# Side-chain swaps in a minibinder against a HAD-IA family hydrolase

The starting design was a 74-residue minibinder that laid its first helix against a HAD-IA family hydrolase from Betaproteobacteria and paired its third strand with one of the target's strands. Every structure and effect described here was computed rather than measured.

Target sequence: MAKAFDLIVFDWDGTLMDSTAHIVHAIQAASRELGLPVPDKNRARHVIGLGLVDALRYACPELEPSHYQEMVAAYRHHYLAGDHAIELFDGVREGLAELRDSGVFLAIATGKSRVGLDRVLQETGIGEFFDATRTVDECHSKPHPSMLEQLTDQLGADVRRTLMVGDTTHDLQMANNA

Starting design: MDAKEAARLIIAFLRKAGWRDAHVEVKGDNMHVDAESKDGERRIIVIFRSLDSEERDEILDFLSKLPNVRIERR

In silico complex, binder last:
């Protein structure tokens, strides 16, 4: 029997939205605010796709656990204060429309919070393309497979017949763990 | 959709979104498509799992006819 692929799962930052530089800036600014060693661009980029706490642990290894909430608040402040028109990558909207027209389910698995994802979906206007979404608020963070498992359960898809599309090894590991 | 159509659609998506150069790695029943933008600053990975031999051969035949695709079997 042929194995059908019924679902494509996308990461958001660095995959659909050209937001990597803004995220890196926000991590670096928060590090400076707290007097921590400032991660370079490559270290800060590596953690995109993780949940925010896990990202901060990897990017800022000298951050004490008692200060994680302060760092999260600083990151969010700098991310929002940088009030840029962050855009989808060129061609993404048109590409999503073609995928939707093919009849495959489309979904998002992201390290963003629910509030953060809902905001960018509203701002970009592409929420209508997606049949389901999962964020770190509802699931274990990548590379844990729970985002993928919950999406496939919700949409009635076979996890082994689901394409994962992401820009980091965290997405690869999540798919492999599923 | 079948595996070949899935590959066709995702490659079309990647190229429309600016990912052009691809390295395809086949590891048993799995296939990873690892693509880069022209400037090398963006990378994307697409993962196919649980492919049977016919599906794999069909996808590889399709990919082998595309520009800027390298295929590696392990």
């Amino acid at each position: 029997m042929a194995k059908a692929f019924d679902l494509i799962v996308f990461d958001w930052d660095g995959t659909l939205m050209d937001s990597t530089a803004h995220i890196v800036h926000a991590i670096q600014a928060a590090s400076r605010e707290l007097g921590l060693p400032v991660p370079d661009k490559n270290r800060a980029r590596h953690v995109i796709g993780l949940g925010l706490v896990d990202a901060l642990r990897y990017a800022c290894p000298e951050l004490e656990p008692s200060h994680y909430q302060e760092m999260v608040a600083a990151y969010r402040h700098h991310y929002l204060a940088g009030d840029h028109a962050i855009e989808l990558f060129d061609g993404v909207r048109e590409g999503l429309a073609e995928l939707r027209d093919s009849g495959v389910f489309l979904a998002i698995a992201t390290g963003k919070s629910r509030v953060g994802l809902d905001r960018v979906l509203q701002e970009t206007g592409i929420g209508e393309f997606f049949d389901a979404t999962r964020t770190v608020d509802e699931c274990h963070s990548k590379p844990h497979p729970s985002m993928l498992e919950q999406l496939t359960d919700q949409l009635g898809a076979d996890v082994r017949r689901t394409l994962m599309v992401g820009d980091t090894t965290h997405d690869l590991q999540m798919a492999n763990n599923a | 959709m079948d595996a070949k159509e899935a590959a066709r659609l995702i490659i079309a998506f990647l190229r429309k979104a600016g990912w052009r150069d691809a390295h395809v790695e086949v590891k048993g029943d799995n296939m990873h498509v690892d693509a880069e933008s022209k400037d090398g600053e963006r990378r994307i990975i697409v993962i196919f799992r649980s492919l049977d031999s016919e599906e794999r051969d069909e996808i590889l035949d399709f990919l082998s006819k595309l520009p800027n695709v390298r295929i590696e079997r392990r």

On the binder's first helix, Ile10 and Phe13 reached into a hydrophobic part of the target, while Lys16 formed a salt bridge with target Glu98. On the third strand, binder Ile45 and Ile47 made backbone hydrogen bonds with target Gly166 and Met164. Binder Met1, Ala3, Ala6, Phe48 and Leu51 gathered around target Phe5.

Each mutant was compared with the parent sequence, meaning the best design up to that point. All swaps were in the binder.

## The first helix and the strands beside it

The first mutant combined Ala3→Thr and Arg42→Trp, and what happened to predicted binding was that it fell sharply. Helix residue Ala3 had rested against target Phe5, and strand residue Arg42 against target Phe89. Either bulkier replacement may have crowded its neighbor, but the mutant had no reliable placement to inspect.

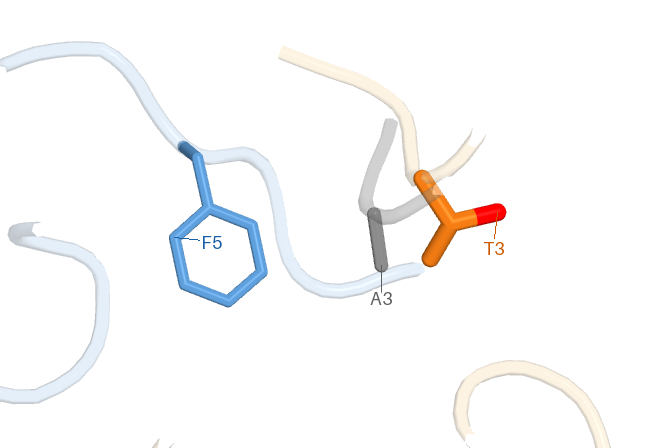
Ala3→Thr laid onto the parent's pose near target Phe5, with the old side chain gray, the new one orange and target residues blue. The close-ups each come from a single predicted structure, whose polar contacts are dashed; the text follows the consensus of the predictions, so the two can differ.

When Phe13→Tyr and Phe48→Arg were applied, modelled binding went far down. Binder Phe13 had nestled among target Phe10, Val92, Gly95, Leu96 and Leu99, while Phe48 covered target Phe5 and Leu163. No convincing complex emerged, plausibly because a hydroxyl and a charge are costly to bury in oily surroundings.

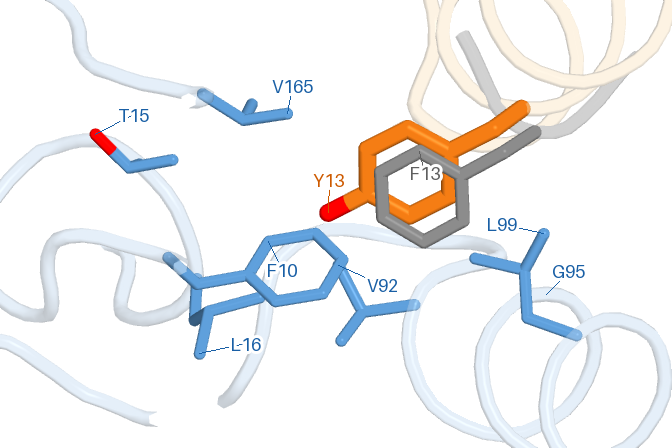
Phe13→Tyr among target Phe10, Val92, Gly95 and Leu99.

The mutant with Phe13→Asn and Glu55→Gln was predicted to be much less able to bind, and its position was uncertain. A small, polar asparagine would probably leave the phenylalanine's pocket underfilled. Glu55, on the binder's second helix, had only grazed target Ala2, though its contribution could not be separated out.

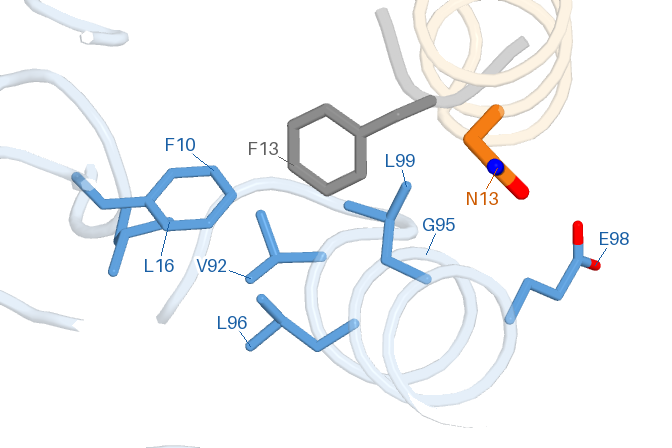
Phe13→Asn with target Phe10, Val92, Leu96 and Leu99.

Together, Ile10→Trp, Phe13→Tyr and Arg49→Phe greatly reduced computed binding and left no dependable pose. Binder Ile10 had fitted against target Ile8 and Val165, so enlarging both helix residues may have overfilled that face. Arg49, in the loop after the third strand, had hydrogen-bonded to the backbone of target Ala175 and Ala178, which a phenylalanine side chain cannot do.

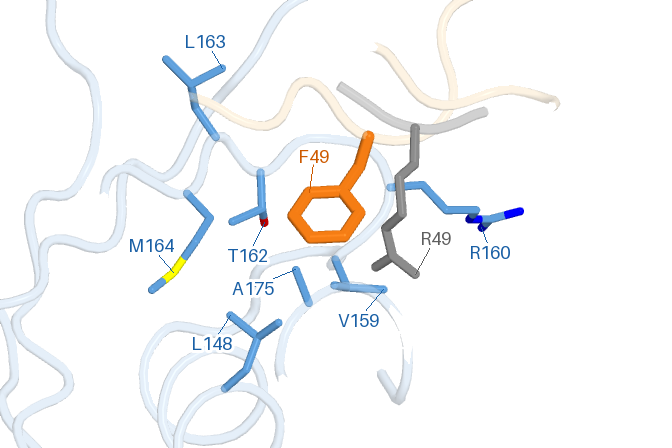
Arg49→Phe near target Val159, Arg160, Thr162 and Ala175.

There was reason to expect much weaker binding from His32→Trp, Phe48→Lys and Ser50→Glu. Second-strand His32 had leaned on target Leu172, and loop residue Ser50 had brushed target Arg160. With no trustworthy structure, one suspect was the charge replacing Phe48 on its hydrophobic patch.

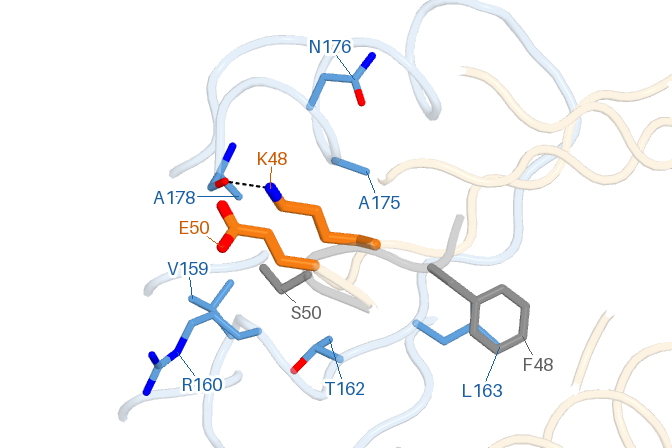
Phe48→Lys and Ser50→Glu near target Arg160, Thr162 and Leu163.

The takeaway for Phe13→Leu with Ser50→Gln was that predicted binding deteriorated badly, with no settled pose. Leucine kept position 13 hydrophobic, so the pocket may need the size and flat shape of a ring, although the loop swap could also have mattered.

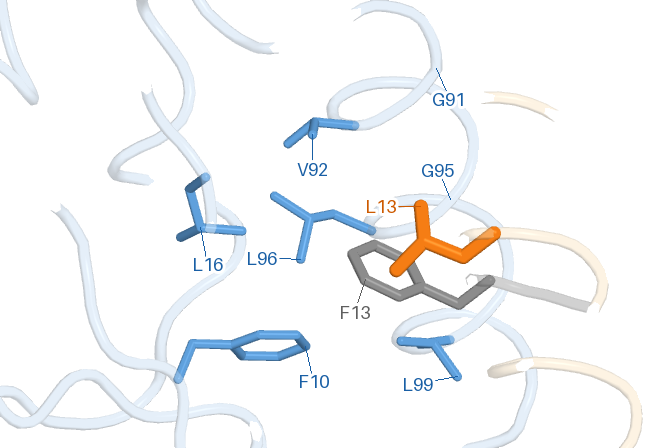
Phe13→Leu among target Phe10, Leu16, Leu96 and Leu99.

With Phe13→His and Glu41→Arg, modelled binding dropped steeply, and the binder could not be placed reliably. Histidine offered a smaller, more polar ring. Binder loop residue Glu41 had formed a salt bridge with target Arg45, so reversing its charge may have turned attraction into repulsion.

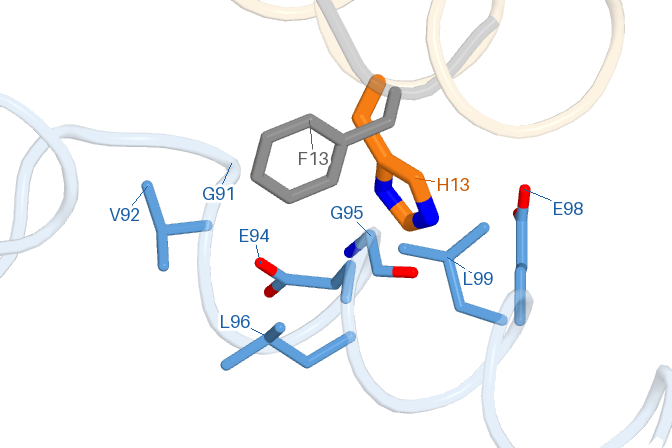
Phe13→His laid onto the parent's pose beside target Val92, Gly95, Leu96 and Leu99.

## The N-terminus and the end of the third strand

When Asp2→Asn and Glu55→Ala were introduced, computed binding went far down and no clear pose remained. Binder Asp2 had only skimmed target Phe5, and Glu55 was similarly peripheral. The contacts did not explain this result.

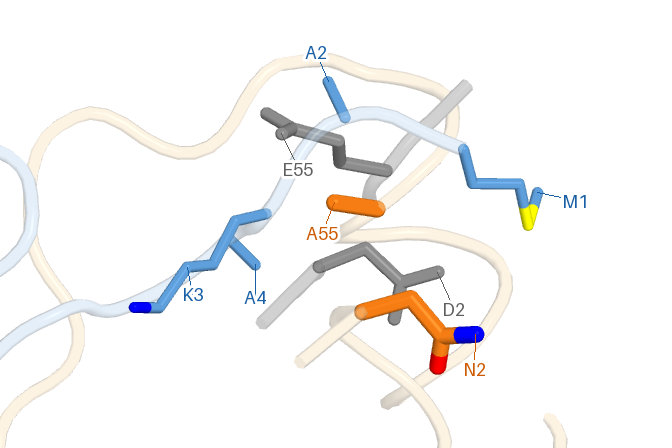
Asp2→Asn and Glu55→Ala with target Met1, Ala2, Lys3 and Ala4.

The combination of Leu9→Tyr, Arg49→Ile and Glu55→Leu was predicted to leave the binder far less able to bind. Ile49 found contacts with target Leu148, Val159, Thr162 and Ala175, but gave up arginine's hydrogen bonds. On the first helix, Tyr9 made no lasting contact where leucine had brushed target Leu99 and Ser102, and Leu55 stayed marginal. Binder Met1 and Ala3 also stopped packing against target Phe5, so the new hydrophobic contacts apparently did not cover the losses.

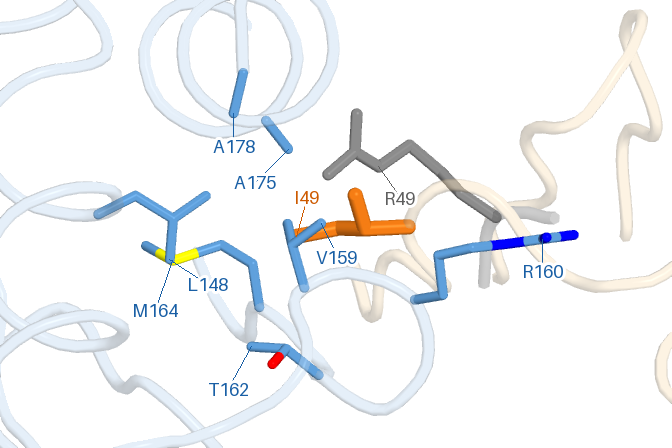
Arg49→Ile with target Leu148, Val159, Thr162 and Ala175.

In this binder, Met1→Pro with Ile47→Thr boosted predicted binding. Pro1 kept the backbone hydrogen bond to target Phe5 and still lay against that residue and target Val104. Thr47 likewise kept the pairing with target Met164 and the contact with target Leu172. Proline is rigid and threonine suits strands, but the unchanged contacts did not explain the gain or show which swap produced it. Both were carried into the parent sequence.

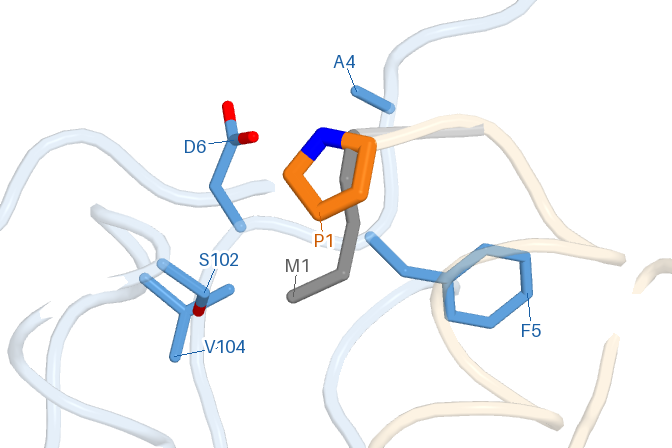
Met1→Pro beside target Ala4, Phe5 and Val104.

## The hydrophobic center and its flanking loop

There was reason to expect that Phe13→His with Val46→Tyr made binding much weaker than in the new parent sequence. Third-strand Val46 had sat against target Leu163 and Val165, where tyrosine may have been too large, and histidine again brought polarity to the Phe13 site. No credible pose was available to check either idea.

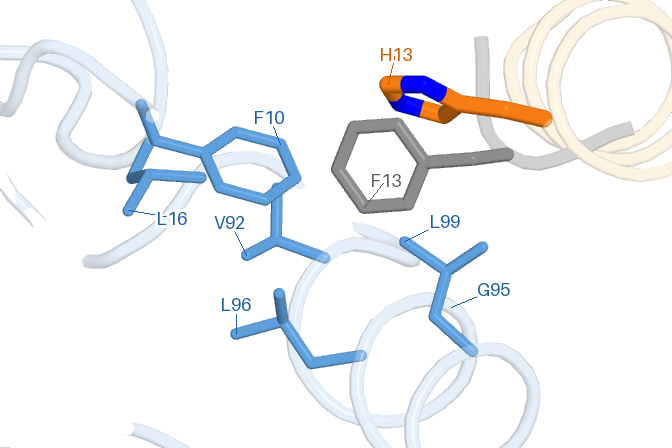
Phe13→His laid onto the parent's pose among target Phe10, Leu16, Leu96 and Leu99.

For Ala3→Ser, Leu9→Ile and Phe48→Ala, the upshot was a severe decline in modelled binding, with no well-defined complex. Binder Leu9 had contacted target Ser102, while Ala3 and Phe48 both touched target Phe5. Removing a ring and adding a hydroxyl probably weakened that hydrophobic cluster.

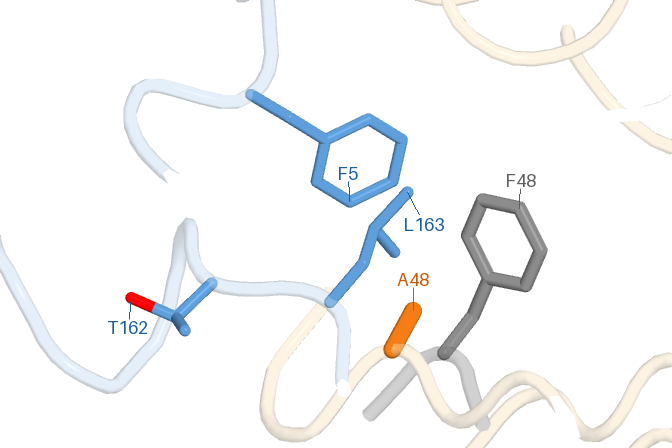
Phe48→Ala with target Phe5, Thr162 and Leu163.

What happened with Arg43→Ala and Arg49→Pro was that predicted binding plunged. Strand position 43 only grazed target Asp167 before and after. Pro49 lay against target Phe5, Arg160, Arg161 and Thr162, but could not donate the hydrogen bonds arginine had made to the backbone of target Val159, Ala175 and Ala178. That loss may have contributed, along with binder Val46 coming away from target Leu163.

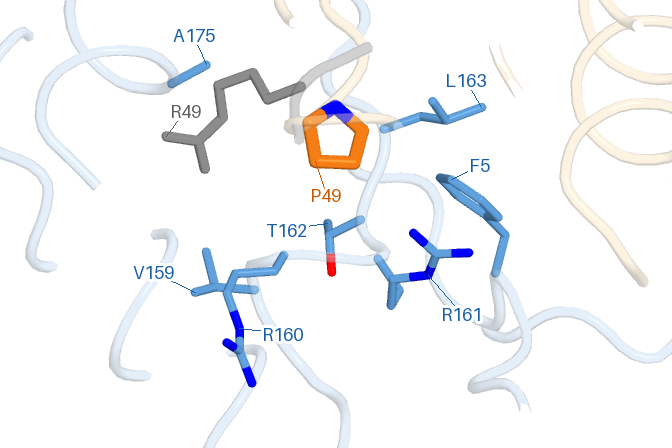
Arg49→Pro near target Phe5, Arg160, Arg161 and Thr162.

## The far end of the first helix and the sheet

Once Phe13→Pro and Trp19→Ala were applied, computed binding fell a long way. Neither new residue held a contact with the target, whereas Phe13 had filled its pocket and first-strand Trp19 had covered target Thr15 and Phe89. Besides the loss of two aromatic side chains, proline may have distorted the helix.

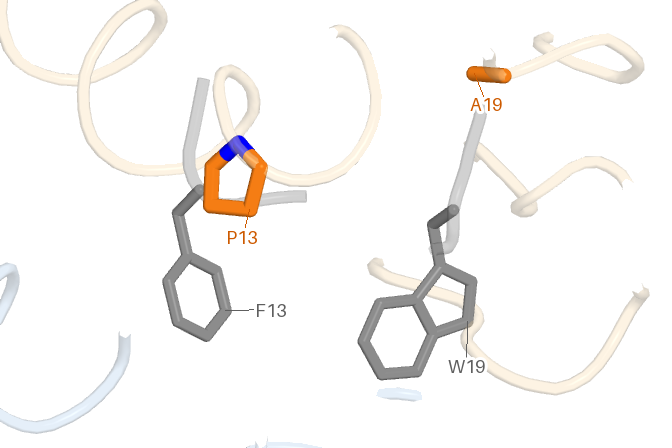
Phe13→Pro and Trp19→Ala, with the old binder laid onto the new pose and no target residues drawn.

The mutant carrying Ala12→Arg, Ala17→Ile and Asp21→Val was predicted to be better able to bind. On the helix, Arg12 formed a salt bridge with target Glu98 where alanine had made no lasting contact. Ile17 settled against target Gly91 and Val92, which alanine had hardly reached. First-strand position 21 stayed out of the interface. Elsewhere, binder Ile10 gained contact with target Phe10, and binder Ile44 lost contact with target Val165. The two helix swaps seemed the likeliest contributors, though neither was tested alone. All three joined the parent sequence.

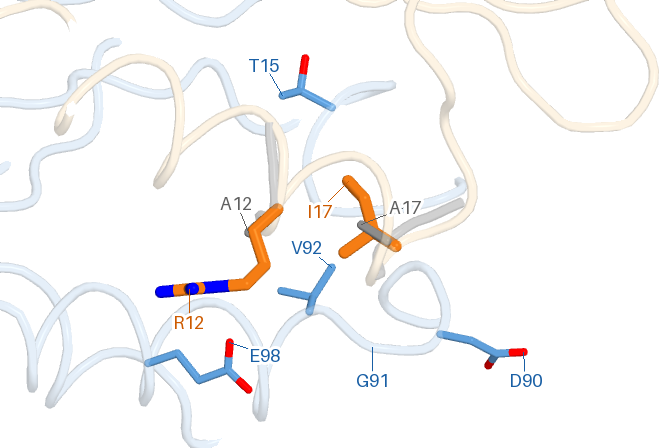
Ala17→Ile and Ala12→Arg with target Gly91, Val92 and Glu98.

On that background, Ile10→Tyr, Lys16→Glu and Ile45→Asp sharply reduced modelled binding and left the pose unresolved. Binder Lys16 had formed salt bridges with target Glu94 and Glu98, which would probably repel a glutamate. Tyrosine may have crowded the hydrophobic site of Ile10, and aspartate, a poor strand former, may have unsettled the pairing with target Gly166.

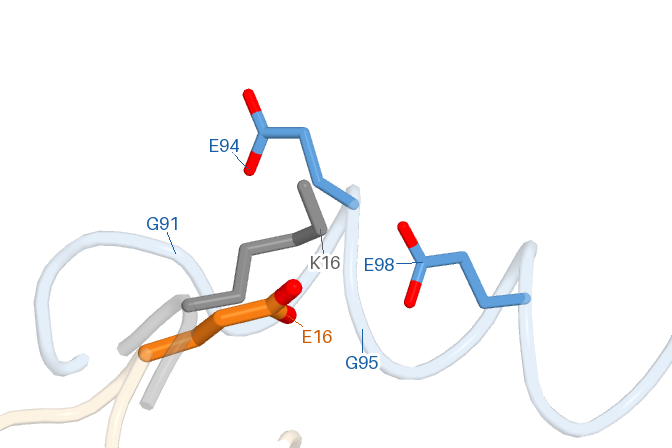
Lys16→Glu beside target Gly91, Glu94, Gly95 and Glu98.

There was reason to expect far weaker binding with Val46→Leu and Phe48→Gly. Leu46 kept valine's contacts with target Leu163 and Val165, but Gly48 lost target Phe5 and scarcely reached target Leu163. Binder Ala3 also came off target Phe5, and the backbone hydrogen bond from Pro1 moved to target Ala4. This suggested that the missing ring had helped organize the cluster.

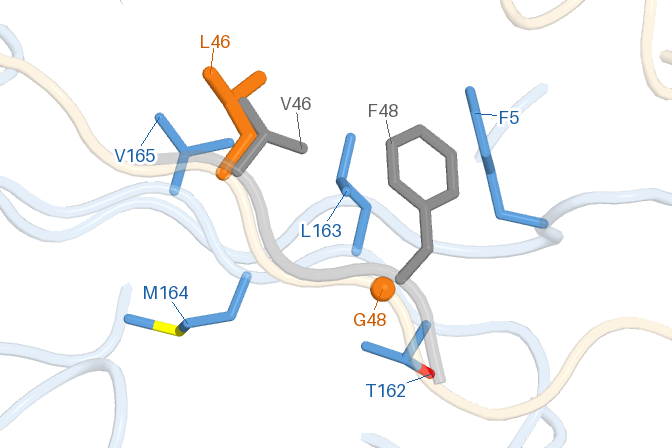
Val46→Leu and Phe48→Gly with target Phe5, Leu163 and Val165.

## The whole interface

The best design carried Met1→Pro, Ala12→Arg, Ala17→Ile, Asp21→Val and Ile47→Thr. It was predicted to bind far better than the starting design, with a confidently modelled interface.

Final design: PDAKEAARLIIRFLRKIGWRVAHVEVKGDNMHVDAESKDGERRIIVTFRSLDSEERDEILDFLSKLPNVRIERR

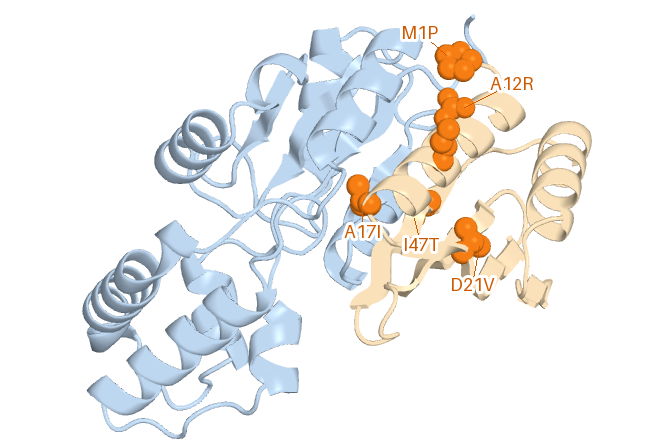
The final complex, with the target pale blue, the binder pale orange and side chains that differ from the start as orange spheres.

The predictions favored a binder helix with a closely fitted hydrophobic face: Ile10 against target Ile8 and Val165, Phe13 among target Phe10, Leu96 and Leu99, and Ile17 over target Gly91 and Val92. Beside that face, they favored positive side chains at binder positions 12 and 16, opposite target Glu94 and Glu98.

Along the third strand, the preferred design paired its backbone through positions 45 and 47, kept a compact valine at 46, and set Phe48 against target Phe5, with Pro1 and a small Ala3 nearby. Binder Arg49 supplied hydrogen bonds to the target's backbone.

Every mutant that replaced binder Phe13, Phe48 or Arg49 fared far worse in the predictions, as did those that altered Ala3 or Glu55, put a large aromatic at position 10, or reversed the charge of Lys16 or Glu41. Those are the swaps the predictions argued against, with the caution that each came in the company of others.